# Redesigning a minibinder against a 2TM domain-containing protein

The surface covered by this binder was a long, mostly helical strip of a 2TM domain-containing protein from Actinomycetes. It began with polar and charged side chains, passed through an aromatic middle, and ended in a run of aliphatic residues.

Target sequence: MHKSEKAMRWGLRIHLFWYVIANAAQVVLWAILTSDHFFWPLWSILGWGIGLLIHFLAIRSKFRSLARS

Starting minibinder, 84 residues: SLKIEIARAAIAATRLAKKVALSMIEEVEADKRAVEEEGEPSPEAEEEIEELEAGLAKLYPALDFLDRFESLVIRILKKLEALN

Folding the sequences together gives this model.
Amino acid sequence: MHKSEKAMRWGLRIHLFWYVIANAAQVVLWAILTSDHFFWPLWSILGWGIGLLIHFLAIRSKFRSLARS
Amino acid sequence: SLKIEIARAAIAATRLAKKVALSMIEEVEADKRAVEEEGEPSPEAEEEIEELEAGLAKLYPALDFLDRFESLVIRILKKLEALN
């Protein structure tokens, strides 16, 4: 791995920041414009969340493989 | 009335998020300058600079997004207030 710990921390912080602001914006718009409709921000929350979870699990899986080899 | 309160809270929260984004930009730029000031000879330093620049490339659009969102919610708030 060639990434420094500091740069990797920044990548995670920025990704999480984007996740939060993108989904929060959608929830706000739903609440003030379409609150009588389906909670459509759910799809964004789930899609981004599943992607983050898969990435996290892939990293964890690699760690376990290395530990047992 | 509730929608008006939500919109006002969202504007305040968005302004705070813009300050956070600006703080992150300044910290990343400071980290990048610190790496640059140690000279240029190391492949590890070049990789770190590239990663920090990639972070900035994501942060500036985030600030732009927040600014656009703030403007949108302000326009919505004015419409909601006019209906009262």

All structures and binding outcomes here were computed from models of the complex, and none was measured.

The binder laid two helices along the strip, from the target's Ser4 and Lys6, past Trp10, Phe17 and Trp18, to Ile32 and Leu33. Each trial made substitutions in the incumbent, the best design so far, which at first was the starting design.

## Trial 1: F65Y/I76V

With F65Y/I76V, the design was predicted to bind much like the incumbent, which stayed. On the binder's second helix, Tyr65 kept phenylalanine's contacts with target Trp18, Ile21 and Ala25 and added Ala22. The smaller Val76 still reached target Ile32 and Leu33. Both substitutions preserved the general character of the side chain, which may explain the tolerance.

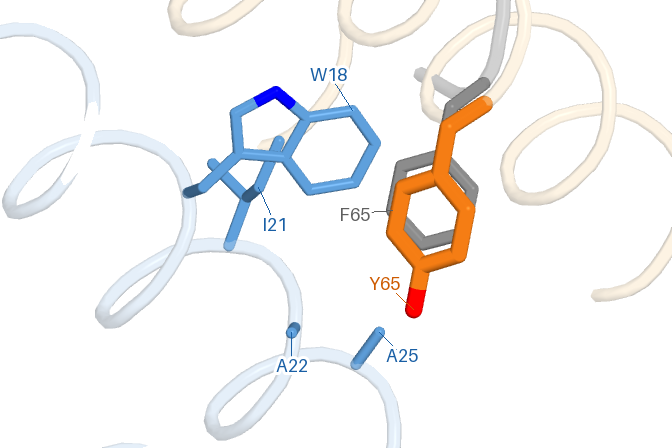
F65Y beside target Trp18, Ile21, Ala22 and Ala25, with the old side chain gray, the new one orange and target residues blue. Throughout, dashed lines are the polar contacts of just the one model drawn; some don't hold up in repeat predictions, and the text doesn't count them.

## Trial 2: M24L/F65L

The predicted effect of M24L/F65L was strongly unfavorable for binding, and the pair was dropped. Met24, on the binder's first helix, had spanned target Trp10, Arg13, Ile14 and Phe17, whereas leucine reached only Trp10. Binder Leu65 likewise retained only target Trp18. Leucine is hydrophobic too, but it apparently lacked methionine's reach, phenylalanine's broad face, or both.

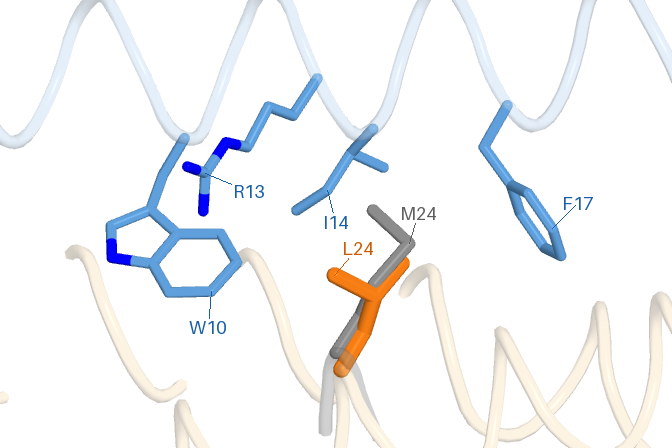
M24L with target Trp10, Arg13, Ile14 and Phe17.

## Trial 3: A21R/E48L

For A21R/E48L, predicted binding was far lower than the incumbent's. Binder Ala21 had rested against target Phe17, and binder Glu48 against target Ser4. The variant could not be placed reliably, so its contacts were unknown. A long, charged arginine may have fitted poorly where a methyl group met an aromatic ring.

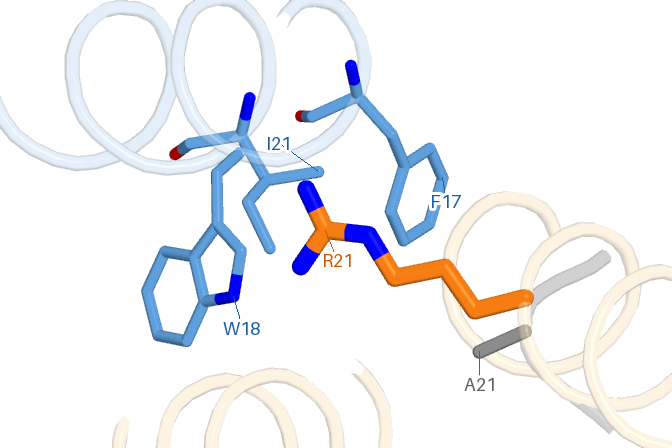
A21R laid onto the earlier design's pose, near target Phe17, Trp18 and Ile21.

## Trial 4: E27W/F69E

The E27W/F69E variant was expected to bind about as tightly as the incumbent and was not kept. Binder Trp27 lay against target Trp10, as glutamate had. Binder Phe69 had covered target Ala25, Val28 and Leu29, while Glu69 met only Ala25. Either that packing mattered little or the new tryptophan compensated.

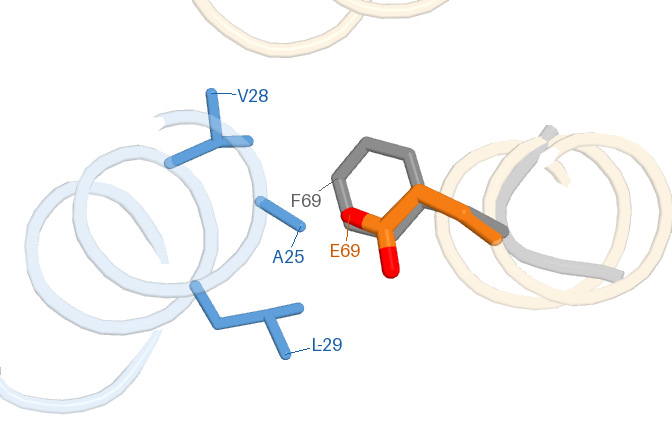
F69E with target Ala25, Val28 and Leu29.

## Trial 5: E27H/E47Y

The computed effect of E27H/E47Y on binding was neutral, leaving the incumbent in place. Binder His27 maintained the contact with target Trp10. Binder Glu47 had only grazed target His2, and tyrosine found no lasting partner. Elsewhere, binder Glu38 gained a salt bridge to target Lys3 and binder Glu51 lost target Ala7, with no evident net benefit.

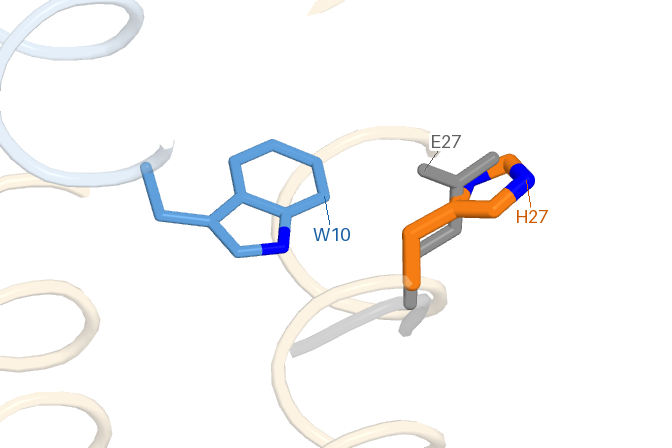
E27H beside target Trp10.

## Trial 6: K3L/E48S

For K3L/E48S, modelled binding was lower, so the incumbent stood. The binder's Lys3 had leaned on target Ile32, but leucine only brushed Ala31 and Ile32. At the opposite end, binder Ser48 skimmed target Lys3, Ser4 and Ala7, where glutamate had sat against Ser4. Looser packing at either end could have been responsible.

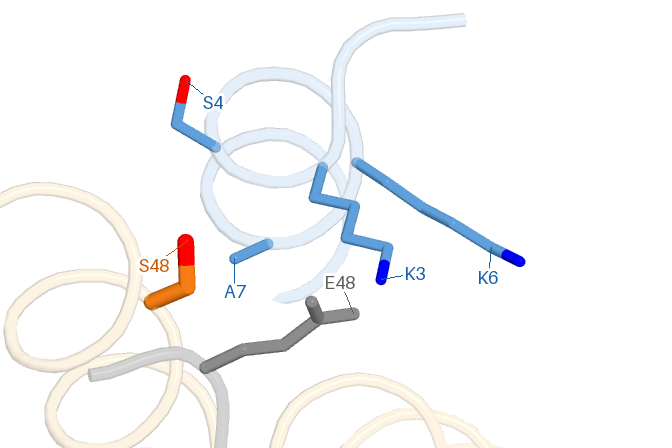
E48S with target Lys3, Ser4, Lys6 and Ala7.

## Trial 7: V28I/E51I

With V28I/E51I, the design was predicted to bind just about like the incumbent, and neither substitution was retained. Binder Ile28 met target Trp10 and binder Ile51 met target Ala7, the same partners as before. The added hydrophobic bulk brought no clear gain, even alongside a new salt bridge from binder Glu27 to target Arg13.

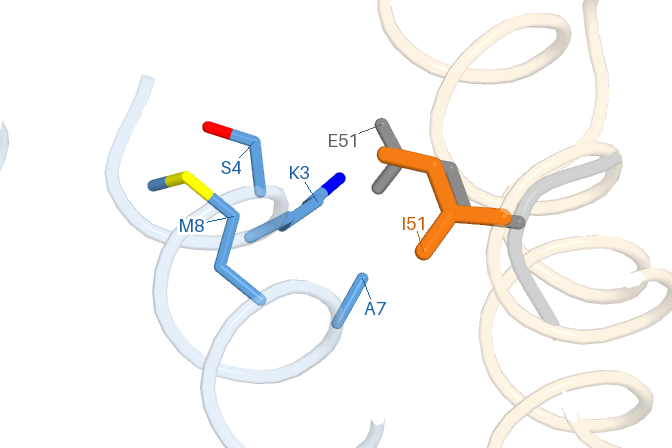
E51I with target Lys3, Ser4, Ala7 and Met8.

## Trial 8: P61I/I76W

P61I/I76W was neutral for predicted binding and was set aside. Binder Ile61 settled against target Trp18, which proline had hardly reached, and binder Trp76 added target Leu29 to Ile32 and Leu33. Meanwhile, binder Asp31 lost its salt bridge to target Lys6, and binder Leu66 left target Phe17. Gains and losses may have cancelled.

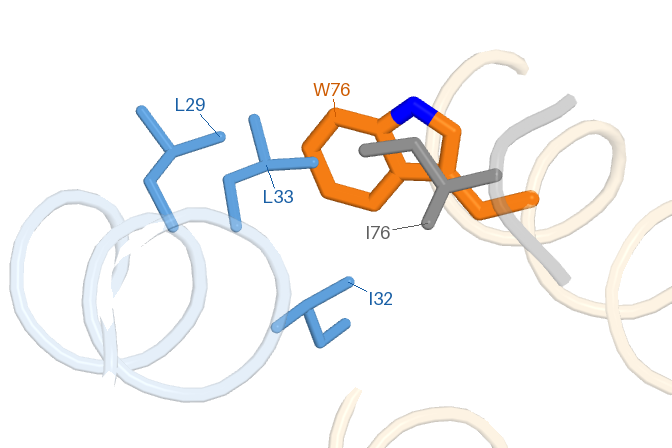
I76W with target Leu29, Ile32 and Leu33.

## Trial 9: M24I/V28L

For M24I/V28L, computed binding was lower than the incumbent's. Like leucine earlier, binder Ile24 kept target Trp10 but gave up Arg13, Ile14 and Phe17, again suggesting that methionine's flexible, unbranched chain suited this spot. Binder Leu28 still touched Trp10, but binder Asp31 lost its hydrogen bond to that ring, so position 24 was not the only suspect.

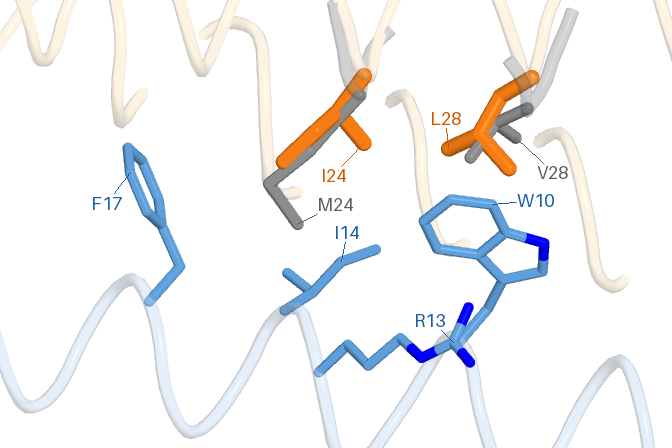
M24I/V28L with target Trp10, Arg13, Ile14 and Phe17.

## Trial 10: G55I/L66F

The modelled effect of G55I/L66F was very unfavorable for binding, and both were discarded. Binder Gly55 had scarcely met target Ile14, while isoleucine pressed against Ala7, Trp10 and Ile14. Binder Phe66 kept leucine's partners, target Phe17 and Ile21. However, binder Val20 lost Phe17, and binder Met24 lost Arg13 and Ile14. Extra bulk on the second helix may have pried the first away from the target.

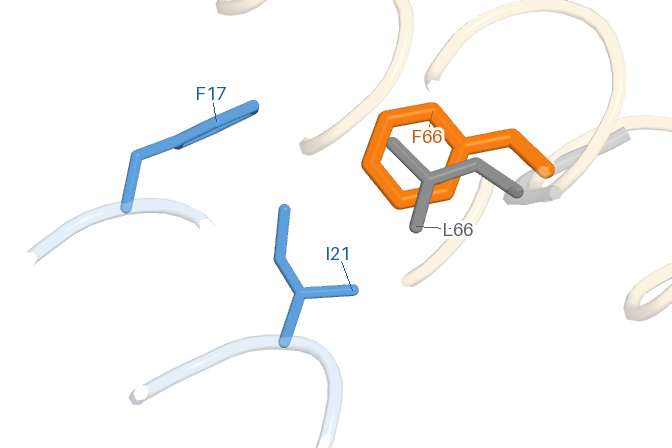
L66F with target Phe17 and Ile21.

## Trial 11: L59T/L66F

The L59T/L66F variant was predicted to bind far more loosely than the incumbent. Binder Leu59 had covered target Ile14, and binder Leu66 had covered Phe17 and Ile21. No dependable arrangement of the new complex emerged, so it is only an inference that a smaller, polar threonine served this hydrophobic patch poorly.

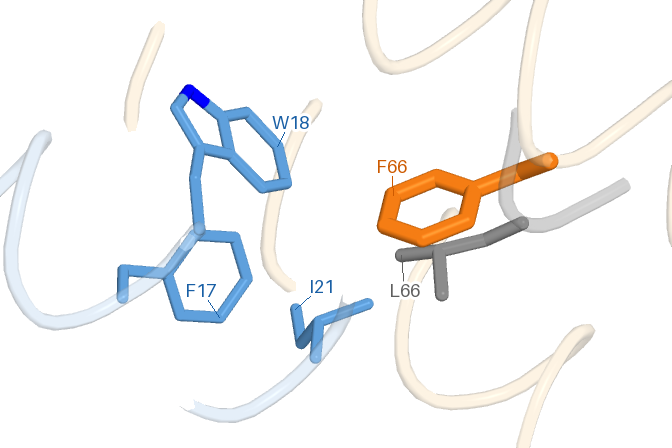
L66F with target Phe17, Trp18 and Ile21.

## Trial 12: K3L/L59F

For K3L/L59F, predicted binding fell sharply, and the incumbent remained. The model again gave no trustworthy placement to show what became of binder Lys3's contact with target Ile32, or binder Leu59's with Ile14. With both threonine and phenylalanine faring badly, position 59 may have needed leucine's shape, although their companion substitutions were also suspect.

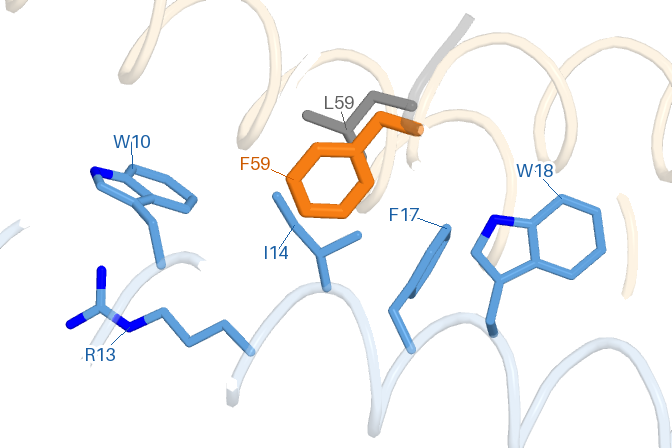
L59F laid onto the earlier design's pose, near target Trp10, Arg13, Ile14, Phe17 and Trp18.

## Trial 13: K3E/L66F

K3E/L66F was unfavorable for computed binding and was not adopted. Despite the charge reversal, binder Glu3 still lay against target Ile32. Binder Phe66 again kept target Phe17 and Ile21, and binder Met24 again lost Arg13. Every variant carrying L66F had fallen behind, which suggested crowding by the ring, though it was never tested alone.

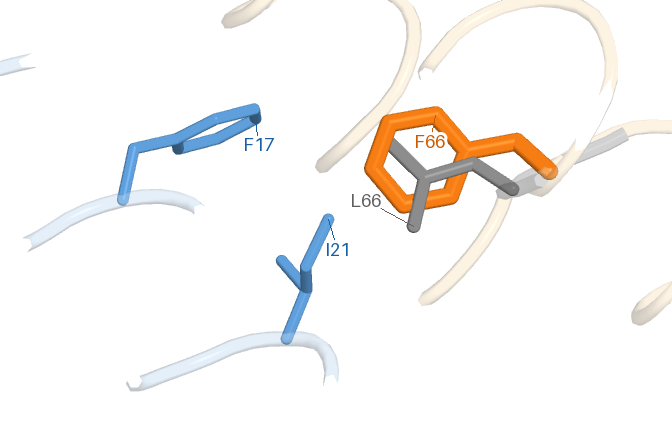
L66F beside target Phe17 and Ile21.

## Trial 14: V20R/P61G

With V20R/P61G, the design was predicted to bind more tightly, and it became the incumbent. Binder Arg20 rested on target Phe17 as valine had, while binder Gly61, like proline, only grazed target Trp18. The salt bridge from binder Asp31 to target Lys6 disappeared. These contacts did not explain the gain. Arginine can interact favorably with aromatic rings, and removing proline can ease strain in a helix, but both remain conjecture here.

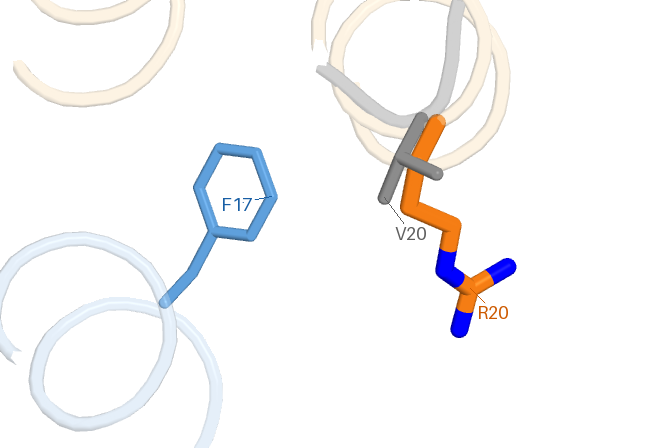
V20R beside target Phe17.

## Trial 15: E48T/L52Y

For E48T/L52Y, predicted binding was higher than the new incumbent's, and both were carried forward. Binder Glu48 had by now only skimmed the target, whereas threonine sat against target Lys3. Binder Tyr52 kept leucine's contact with target Ala7 but not with Trp10. Binder Val35 also reached target Lys3, and the salt bridge to target Lys6 returned, although binder Met24 lost Arg13. The pair may have seated the binder better at the polar end.

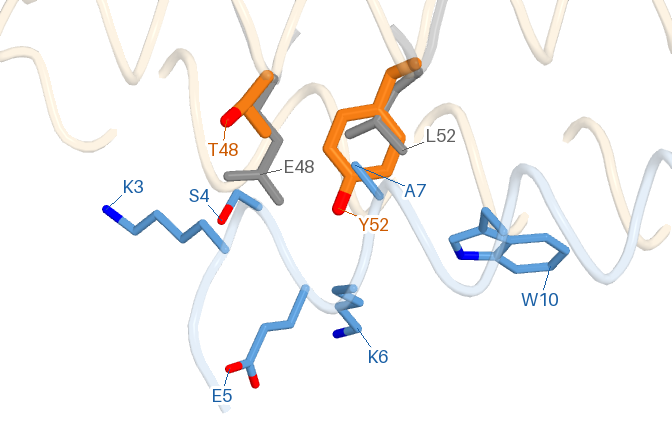
E48T/L52Y with target Lys3, Ser4, Glu5, Lys6, Ala7 and Trp10.

## Trial 16: Y52W/F65L

The expected effect of Y52W/F65L on binding was strongly unfavorable, so the incumbent stayed. Binder Trp52 extended beyond target Ala7 to Lys6 and Trp10. Binder Leu65 held target Trp18 and Ile21 but lost Ala22 and Ala25. This second large setback involving F65L pointed to the missing ring, without clearing the tryptophan.

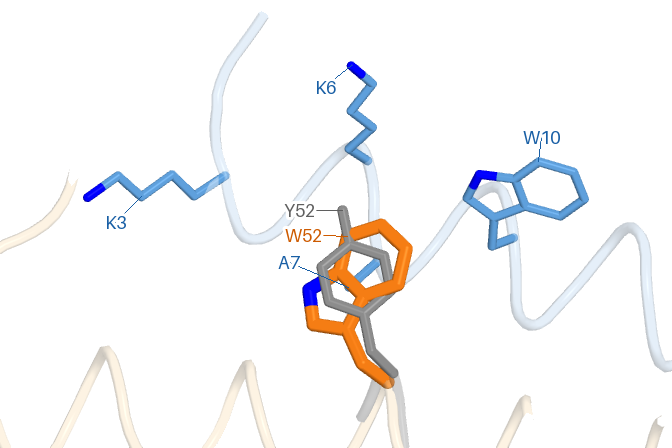
Y52W with target Lys3, Lys6, Ala7 and Trp10.

## Trial 17: V35E/K58F

The V35E/K58F variant was modelled as binding much like the incumbent and was not kept. Binder Glu35 touched target Lys3 as valine had, forming no salt bridge, while binder Thr48 lost that lysine. Binder Phe58 traded packing against target Ile14 for Trp18. Its backbone hydrogen bond to Trp18 survived, plausibly because it did not depend on the side chain.

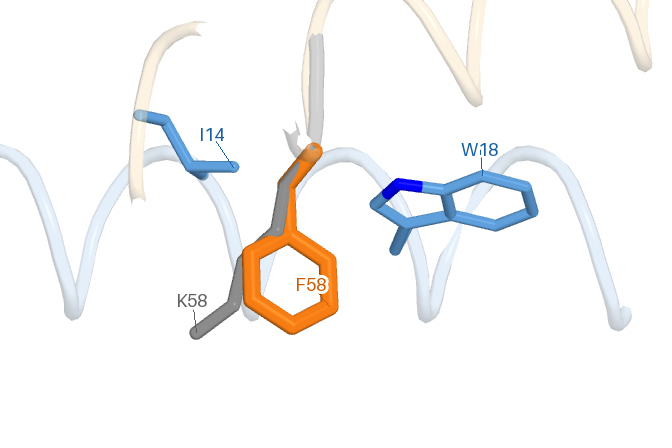
K58F with target Ile14 and Trp18.

## The resulting design: V20R/E48T/L52Y/P61G

The best design came from trial 15 and was predicted to bind better than the start, with a confidently modelled interface.

Final sequence: SLKIEIARAAIAATRLAKKRALSMIEEVEADKRAVEEEGEPSPEAEETIEEYEAGLAKLYGALDFLDRFESLVIRILKKLEALN

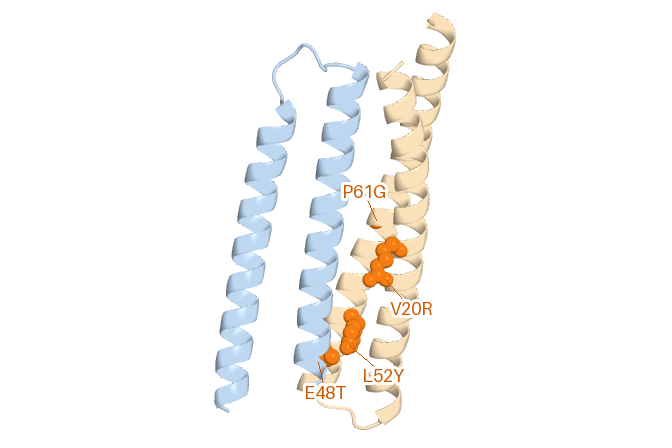
The final complex, with the target pale blue, the binder pale orange and side chains that differ from the start as orange spheres.

## What this target wants from a binder

The predictions favored a closely fitted hydrophobic center, though paired substitutions left each position's role an inference. On the binder, that meant flexible Met24 across target Trp10, Ile14 and Phe17, an aromatic ring at position 65 over target Trp18 through Ala25, leucines at 59 and 66 against target Ile14 and Ile21, and probably small residues at 21 and 55.

Around that center, they favored binder Arg20 together with Gly61, and Thr48 together with Tyr52, in a design whose Asp31 and Glu38 paired with target Lys6 and Lys3. Binder positions 27, 58, 69 and 76 tolerated quite different side chains.

The changes to avoid were branched residues at binder position 24, leucine at 65, and extra bulk at 21, 55, 59 or 66. Additional contacts did not reliably improve predicted binding, particularly when existing packing in the center was lost.